Scientist: A glycine in a helix, offering no side chain at all, marks the site on this target, a NarL/FixJ family DNA-binding response regulator from Acidobacteriota.

The target sequence is: MPKRRVLIADDHALVAEGLKSLLQEEYDVVGLSTNGRRLLIDAAVLKPDVIVLDVGMPELNGIDAAVQLCKLLPTAKMVFVTQQIDVQYLRAAFRAGAVGYVAKQSATQELLIAIRRALLGQIYVTPLLKDALPNTSLKELRQPTDVFAKELTPRQREVLQLVAEGKTIKEISAALQISSKTVEFHKNALMNEIGLRTTADLTRYAIARGIALG

The starting design, a 74-residue minibinder, is: SNRQLRRFIRLLRARPGRGKRNFLFVMGFYDLIEAGVPEDDIDAVIDRLARMAPGDAEETRRILAAIDELLRRA

Predicted structure:
């Protein structure tokens, strides 16, 4: 019987290798992606059944990657494995279409179960966050969250992350494959929306909202 | 260091059938680096892992305990 196909995304190469070692006896690990932009490319090519991804990644964070993956591969199951053990991030993940949220520190105990449940159309929430939630219904898991700036469009959050990571307009243009004028338009629009103008303020905002790594 | 990282990756790839053990070693390695443990102490852990026989559960426990002790001191 062919194994189900898993794509792993984590910006730390060793962690990705460790996750692969954990999964490869039961699953076909078809790829390891080291940033969120690469994850989108690899997912489109490999068409995995399950995507295992971290929240914090350069280029495109895991939450914004999940938003795009829902559109790109609507049947793929997304399971987060992360050190971010926080209800606000869990909610952002489930609002983005995740079906599992696994603590990285207990992945040896949780990850195989989470993937099996995802493939059965079920959800998984790490026991580490169960006491911080009234219940684990999808309605509760998808409650509004203070992170990832839902008032911004997905494209505005992509531009904001790259600004916070120190990219120039030209570098952002290349990364997103849009014109420099279009990048400037999105940047101006996001600055108007949040009322901030300087790169320092935008960077602090992005980090505070979890859009970029601190 | 990049040398330590490459060596550790090679060791993990040589032993792909020990998933839980490998993941625990990965997380331990990153914890040592984040804690600022001296490179010589990290090298000693890597050397010990390189000498470990496949499937040696007792040596696995000893290496993980040694990592925990280094973290306590840091």
């Amino acid at each position: 019987m062919p194994k189900r196909r898993v794509l792993i995304a984590d910006d730390h190469a060793l962690v990705a290798e460790g996750l692969k070692s954990l999964l490869q006896e039961e699953y076909d690990v078809v790829g390891l992606s080291t940033n969120g932009r690469r994850l989108l490319i690899d997912a489109a090519v490999l068409k995995p059944d399950v995507i295992v991804l971290d929240v914090g990644m350069p280029e495109l964070n895991g939450i914004d990657a999940a938003v795009q993956l829902c559109k790109l591969l609507p049947t793929a199951k997304m399971v987060f494995v992360t050190q971010q053990i926080d209800v606000q991030y869990l909610r952002a993940a489930f609002r983005a279409g995740a079906v599992g949220y696994v603590a990285k520190q207990s992945a040896t105990q949780e990850l195989l179960i989470a993937i099996r449940r995802a493939l059965l159309g079920q959800i998984y929430v790490t026991p580490l966050l169960k006491d911080a939630l009234p219940n684990t219904s999808l309605k509760e898991l998808r409650q509004p969250t203070d992170v990832f700036a839902k008032e911004l469009t997905p494209r505005q959050r992509e531009v904001l992350q790259l600004v916070a990571e120190g990219k120039t307009i030209k570098e952002i243009s290349a990364a997103l494959q849009i014109s420099s004028k279009t990048v400037e338009f999105h940047k101006n629009a996001l600055m108007n929306e949040i009322g901030l103008r300087t790169t320092a303020d935008l960077t602090r905002y992005a980090i505070a909202r979890g859009i970029a790594l601190g | 260091s990049n040398r330590q990282l490459r060596r550790f990756i090679r060791l993990l790839r040589a032993r792909p059938g020990r998933g839980k053990r490998n993941f625990l070693f990965v997380m331990g390695f990153y914890d040592l680096i984040e804690a600022g443990v001296p490179e010589d102490d990290i090298d000693a852990v890597i050397d010990r892992l390189a000498r470990m026989a496949p499937g040696d559960a007792e040596e696995t426990r000893r290496i993980l305990a040694a990592i925990d002790e280094l973290l306590r001191r840091a």

How do they meet?

Colleague: The binder's first two helices face that glycine, target Gly18, and its neighbours. All the complexes are computed models, so every binding outcome is a prediction rather than a measurement.

Scientist: Each round compares a replacement in the binder with the baseline, the best design so far. Binder Leu24, in helix 2, rests on target Thr108. What does p.Leu24Arg do?

Colleague: It scores about level with the baseline, so leucine stays. Arginine only grazes Thr108, suggesting that this contact matters little.

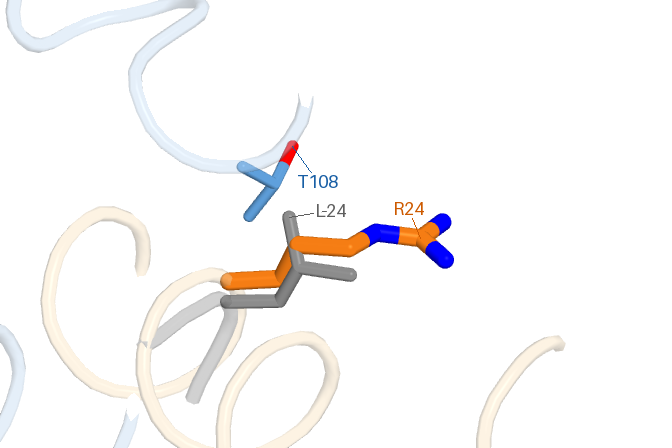
Replacement p.Leu24Arg by target Thr108, with the old side chain gray, the new one orange and target residues blue. Only one of the repeated predictions is pictured each time, with dashes for its possible hydrogen bonds; the text follows the consensus of the predictions, so the two can differ.

Scientist: On the same helix, Val26 packs against target Leu14, Val15 and Gly18. What about p.Val26Ala?

Colleague: It comes out ahead in the prediction and becomes the baseline. Alanine just brushes Leu14 and Gly18. Binder Met27 now reaches target Val15, while binder Asn22 loses its hydrogen bond to target Ser21. Less bulk may let the helices sit closer.

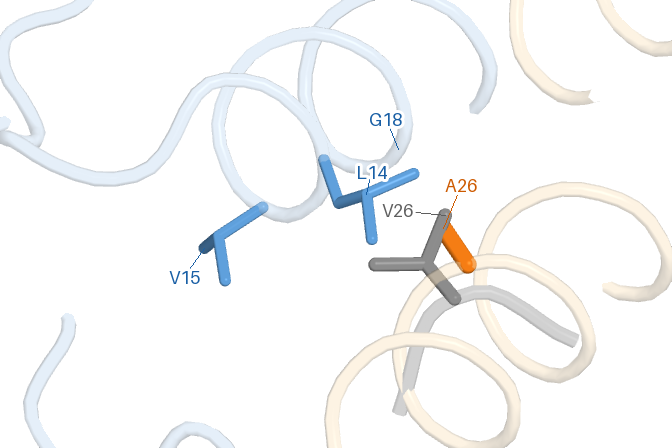
Replacement p.Val26Ala with target Leu14, Val15 and Gly18.

Scientist: And p.Lys20Pro, early in helix 2, where lysine lies against target Thr108?

Colleague: The modelled interaction gets weaker. Proline touches target Leu22 and Thr108, and binder Asn22 meets target Ser21, but proline's rigid backbone may distort the helix.

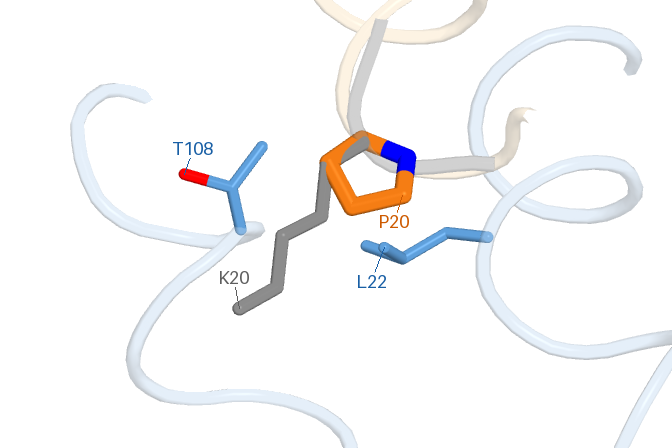
Replacement p.Lys20Pro with target Leu22 and Thr108.

Scientist: What if that lysine by target Thr108 changes through p.Lys20Arg?

Colleague: The prediction hardly moves, and lysine stays. Arginine keeps the Thr108 contact and hydrogen-bonds to its backbone, while binder Phe23 reaches target Leu22. Either long, positive side chain seems to serve.

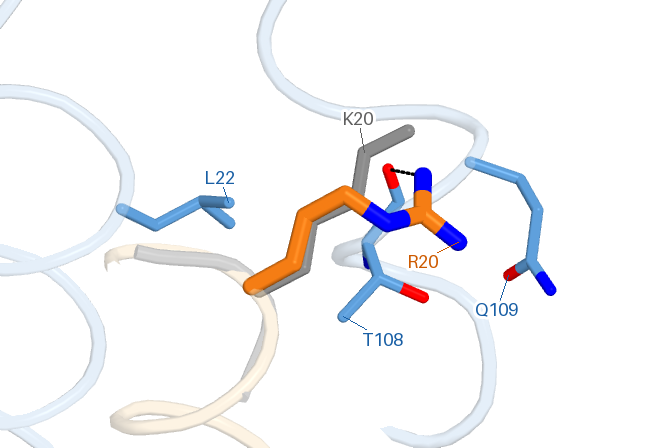
Replacement p.Lys20Arg with target Leu22, Thr108 and Gln109.

Scientist: Binder Gly19 skims target Ser21 and Leu22. How does p.Gly19Arg fare?

Colleague: It scores far below the baseline. The binder cannot be placed reliably, so its contacts are unknown. Possibly there is no room for a long side chain.

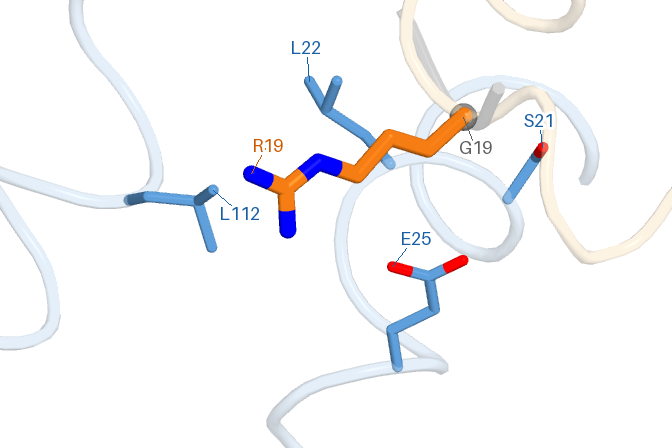
Replacement p.Gly19Arg with target Ser21, Leu22, Glu25 and Leu112.

Scientist: Binder Ala26 lightly touches target Leu14 and Gly18. What comes of p.Ala26Leu?

Colleague: It falls behind in the prediction. Leucine presses on target Glu17 and Gly18, perhaps propping the helices apart.

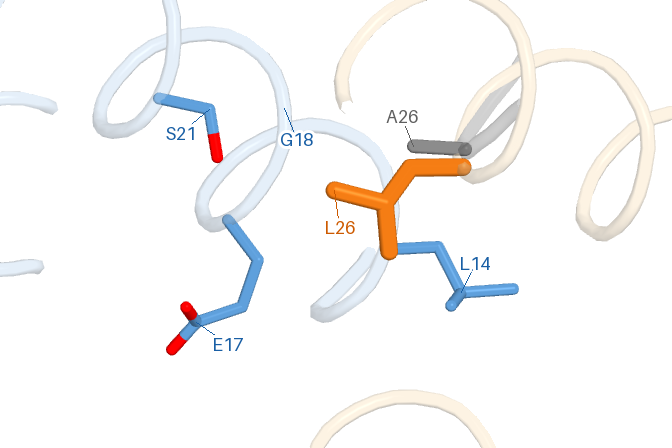
Replacement p.Ala26Leu with target Leu14, Glu17, Gly18 and Ser21.

Scientist: Further along binder helix 2, Tyr30 covers target His12, Leu14 and Val15. And p.Tyr30His?

Colleague: The modelled interaction gets stronger, and histidine is carried forward. It touches the same residues, so the contacts alone don't explain the gain. A smaller ring may fit more comfortably.

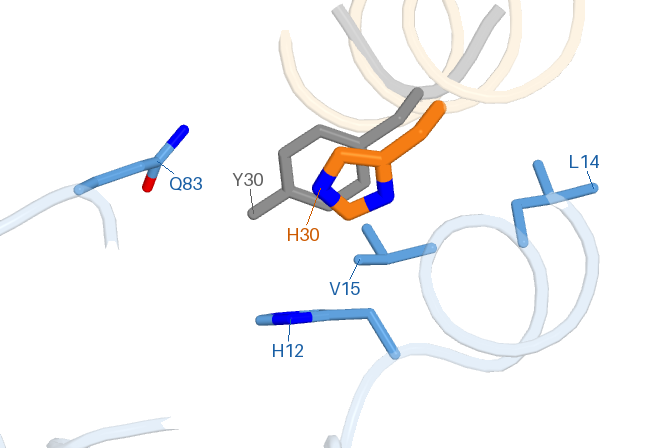
Replacement p.Tyr30His with target His12, Leu14, Val15 and Gln83.

Scientist: With binder His30 on that patch, what does p.His30Ser do?

Colleague: It scores below the baseline. Serine retains only target Leu14, although binder Ala26 settles onto Leu14 and binder Met27 onto target Lys104. Reaching target His12 and Val15 probably takes more than such a short side chain.

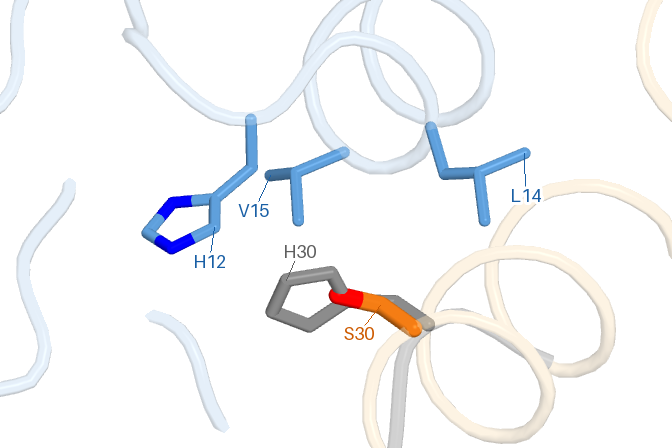
Replacement p.His30Ser with target His12, Leu14 and Val15.

Scientist: In binder helix 1, Ile9 leans on target Glu17. What about p.Ile9Met?

Colleague: That comes out behind in the prediction, even though methionine touches target Leu14 as well as Glu17. Its flexible chain may cost more to hold still.

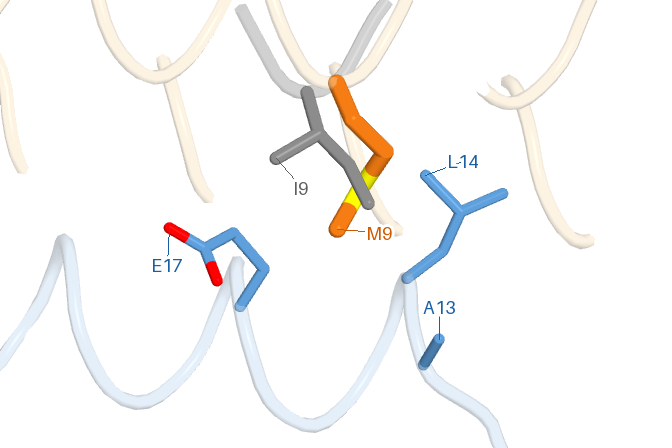
Replacement p.Ile9Met with target Ala13, Leu14 and Glu17.

Scientist: Binder Arg13, also in helix 1, forms a salt bridge with target Glu17 but sits near the positive target Lys20. How does p.Arg13Phe compare?

Colleague: The modelled interaction weakens. The ring lies against target Glu17, Gly18 and Ser21, but the bridge is gone and binder Ile9 leaves Glu17. The charge pair likely outweighs the nearby repulsion.

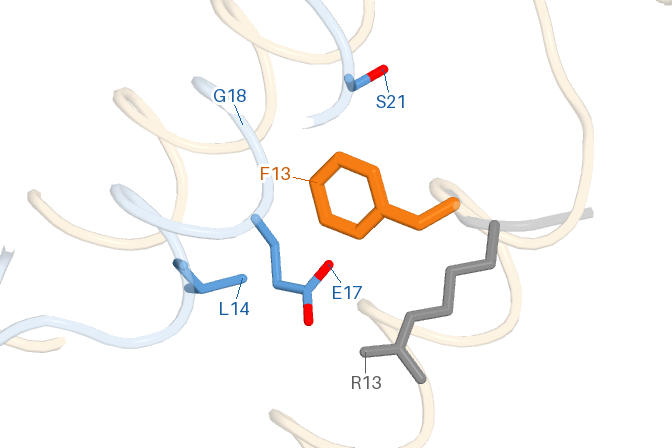
Replacement p.Arg13Phe with target Leu14, Glu17, Gly18 and Ser21.

Scientist: In helix 2, binder Asn22 only grazes target Ser21. What happens with p.Asn22His?

Colleague: It scores below the baseline. Histidine grazes Ser21 too, so the contacts offer no explanation.

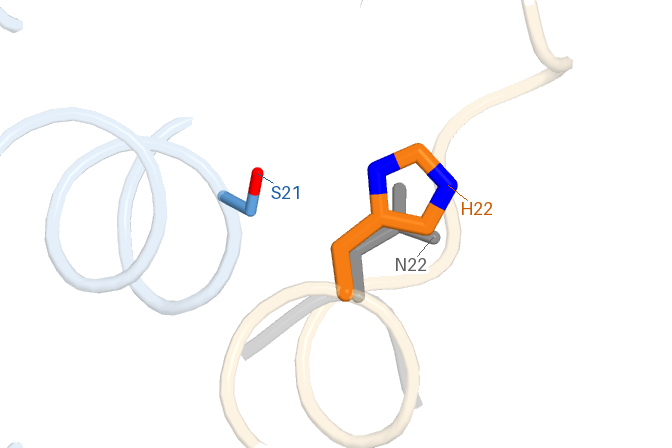
Replacement p.Asn22His with target Ser21.

Scientist: And p.Asn22Thr, from the same light contact?

Colleague: It comes out behind in the prediction. Threonine packs against target Ser21, and binder Gly19 gains a backbone hydrogen bond to that serine, but binder Leu24 loses target Thr108. Asparagine may suit the local helix geometry better than either alternative.

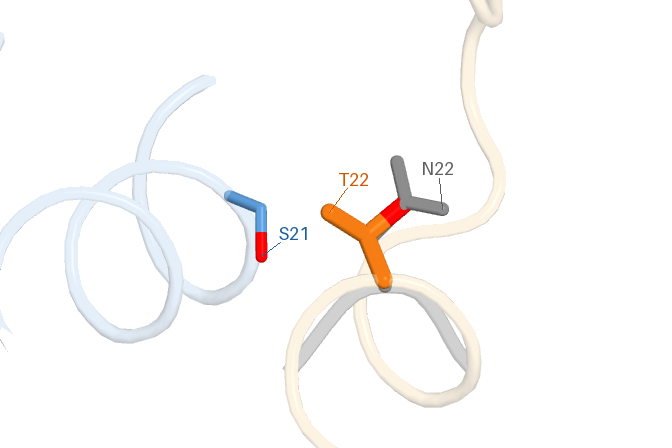
Replacement p.Asn22Thr with target Ser21.

Scientist: Binder Leu5, early in helix 1, rests on target Leu14. What does p.Leu5Val give?

Colleague: It scores above the baseline and is kept. Valine still meets Leu14, while binder Ile9 gains packing with target Ala13, and binder Arg13 with target Glu17. The shorter side chain may let helix 1 draw in.

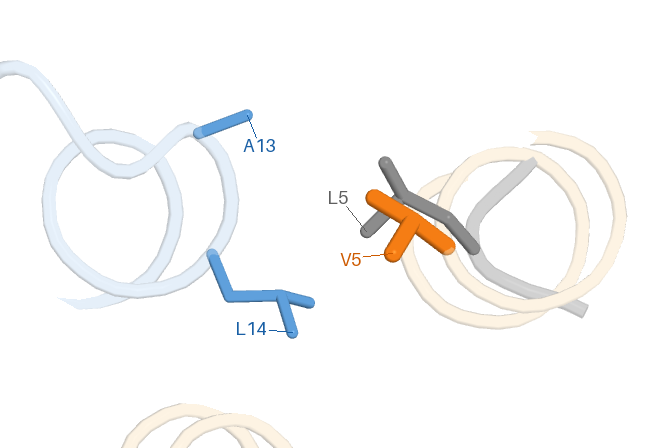
Replacement p.Leu5Val with target Ala13 and Leu14.

Scientist: On that helix, Leu12 has no consistent contact with the target. What about p.Leu12Ile?

Colleague: The modelled interaction is about unchanged, so leucine remains. Isoleucine reaches target Glu17 and binder Asn22 hydrogen-bonds to target Ser21, apparently for little net benefit.

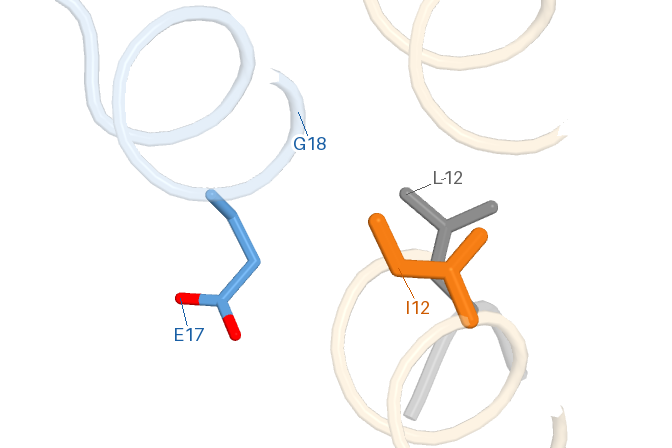
Replacement p.Leu12Ile with target Glu17 and Gly18.

Scientist: Binder Phe23, in helix 2, sits among target Gly18, Leu19, Leu22, Ala107 and Thr108. And p.Phe23Ser?

Colleague: It comes out far behind in the prediction. Serine hydrogen-bonds to Thr108 and the Gly18 backbone, binder Met27 reaches target Leu19, and binder Arg13 is no longer near target Lys20. None of that seems to repay emptying a largely hydrophobic pocket.

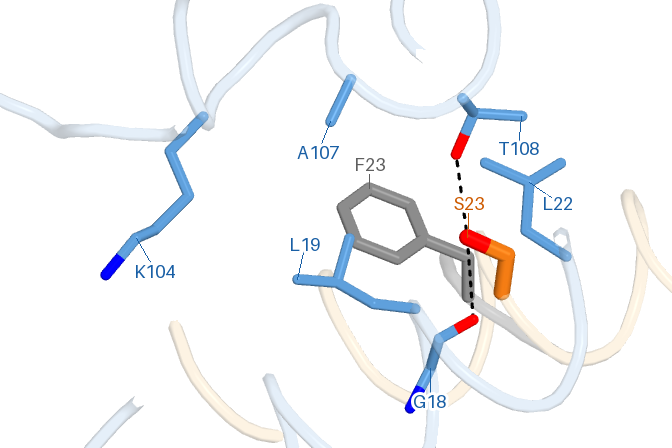
Replacement p.Phe23Ser with target Gly18, Leu19, Leu22, Ala107 and Thr108.

Scientist: Binder Phe8, in helix 1, lies against target Leu14. How does p.Phe8Val fare?

Colleague: The modelled interaction gets stronger, making this the baseline. Valine keeps the Leu14 contact, while binder Phe29 loses its own. A compact side chain may ease crowding around that leucine.

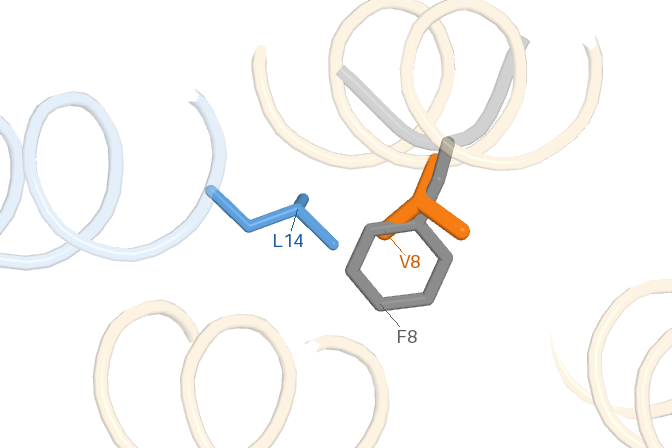
Replacement p.Phe8Val with target Leu14.

Scientist: Binder Lys20 now rests on target Leu22 and Thr108. What does p.Lys20Arg do in this setting?

Colleague: It again scores about even, and lysine stays. Arginine only brushes both residues, suggesting that snug packing there is not decisive.

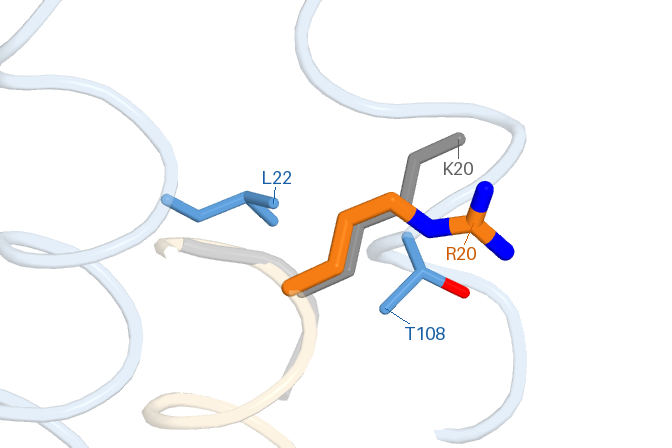
Replacement p.Lys20Arg with target Leu22 and Thr108.

Scientist: Binder Ala26 still skims target Leu14 and Gly18. What about p.Ala26Trp?

Colleague: It scores below the baseline. Tryptophan covers target Leu14, Glu17 and Gly18. Binder Ile9 shifts from target Ala13 to Leu14, and binder Arg13 loses its packing against Glu17 and its closeness to target Lys20. As with valine and leucine here, bulk probably prevents a close fit.

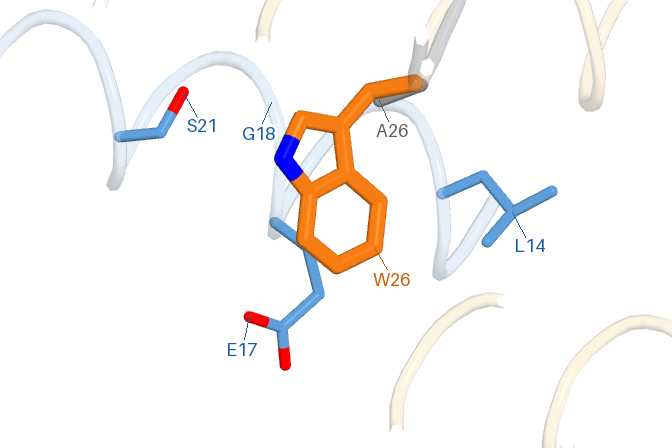
Replacement p.Ala26Trp with target Leu14, Glu17, Gly18 and Ser21.

Scientist: Which design is best overall?

Colleague: The one combining p.Leu5Val, p.Phe8Val, p.Val26Ala and p.Tyr30His. It scores far above the start, and its interface is predicted with confidence.

Its sequence is: SNRQVRRVIRLLRARPGRGKRNFLFAMGFHDLIEAGVPEDDIDAVIDRLARMAPGDAEETRRILAAIDELLRRA

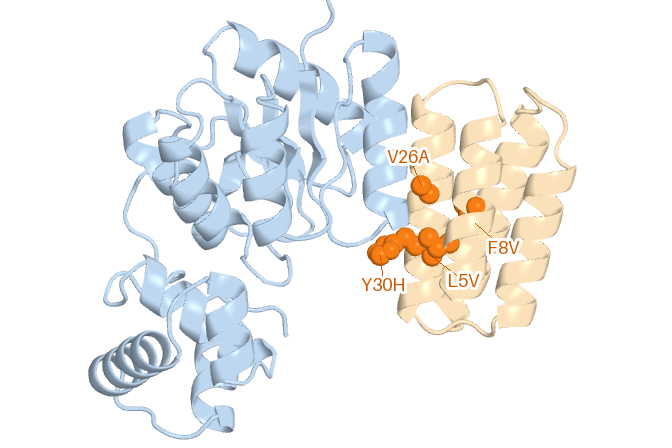
The final complex, with the target pale blue, the binder pale orange and side chains that differ from the start as orange spheres.

Scientist: So what does this target want from a binder?

Colleague: On binder helix 2, the predictions favor a large hydrophobic ring, Phe23, in the pocket formed by target Gly18, Leu19, Leu22, Ala107 and Thr108. They prefer small residues nearby: Gly19, and Ala26 opposite the target's glycine. A modest ring, binder His30, suits target His12, Leu14 and Val15, with binder Met27 also covering Val15. Binder position 20 accepts lysine or arginine, and position 22 does best with asparagine among the residues tried.

On binder helix 1, they favor compact valines at positions 5 and 8 against target Leu14, Ile9 against target Ala13 and Glu17, and the positive Arg13 paired with that glutamate.

The largest predicted losses come from serine at binder position 23 and arginine at 19. The predictions also argue against bulk at 26, proline at 20, methionine at 9, serine at 30 and giving up the salt bridge. In these models, added contacts are no guarantee of a gain, and fitting each side chain to its space seems to matter more.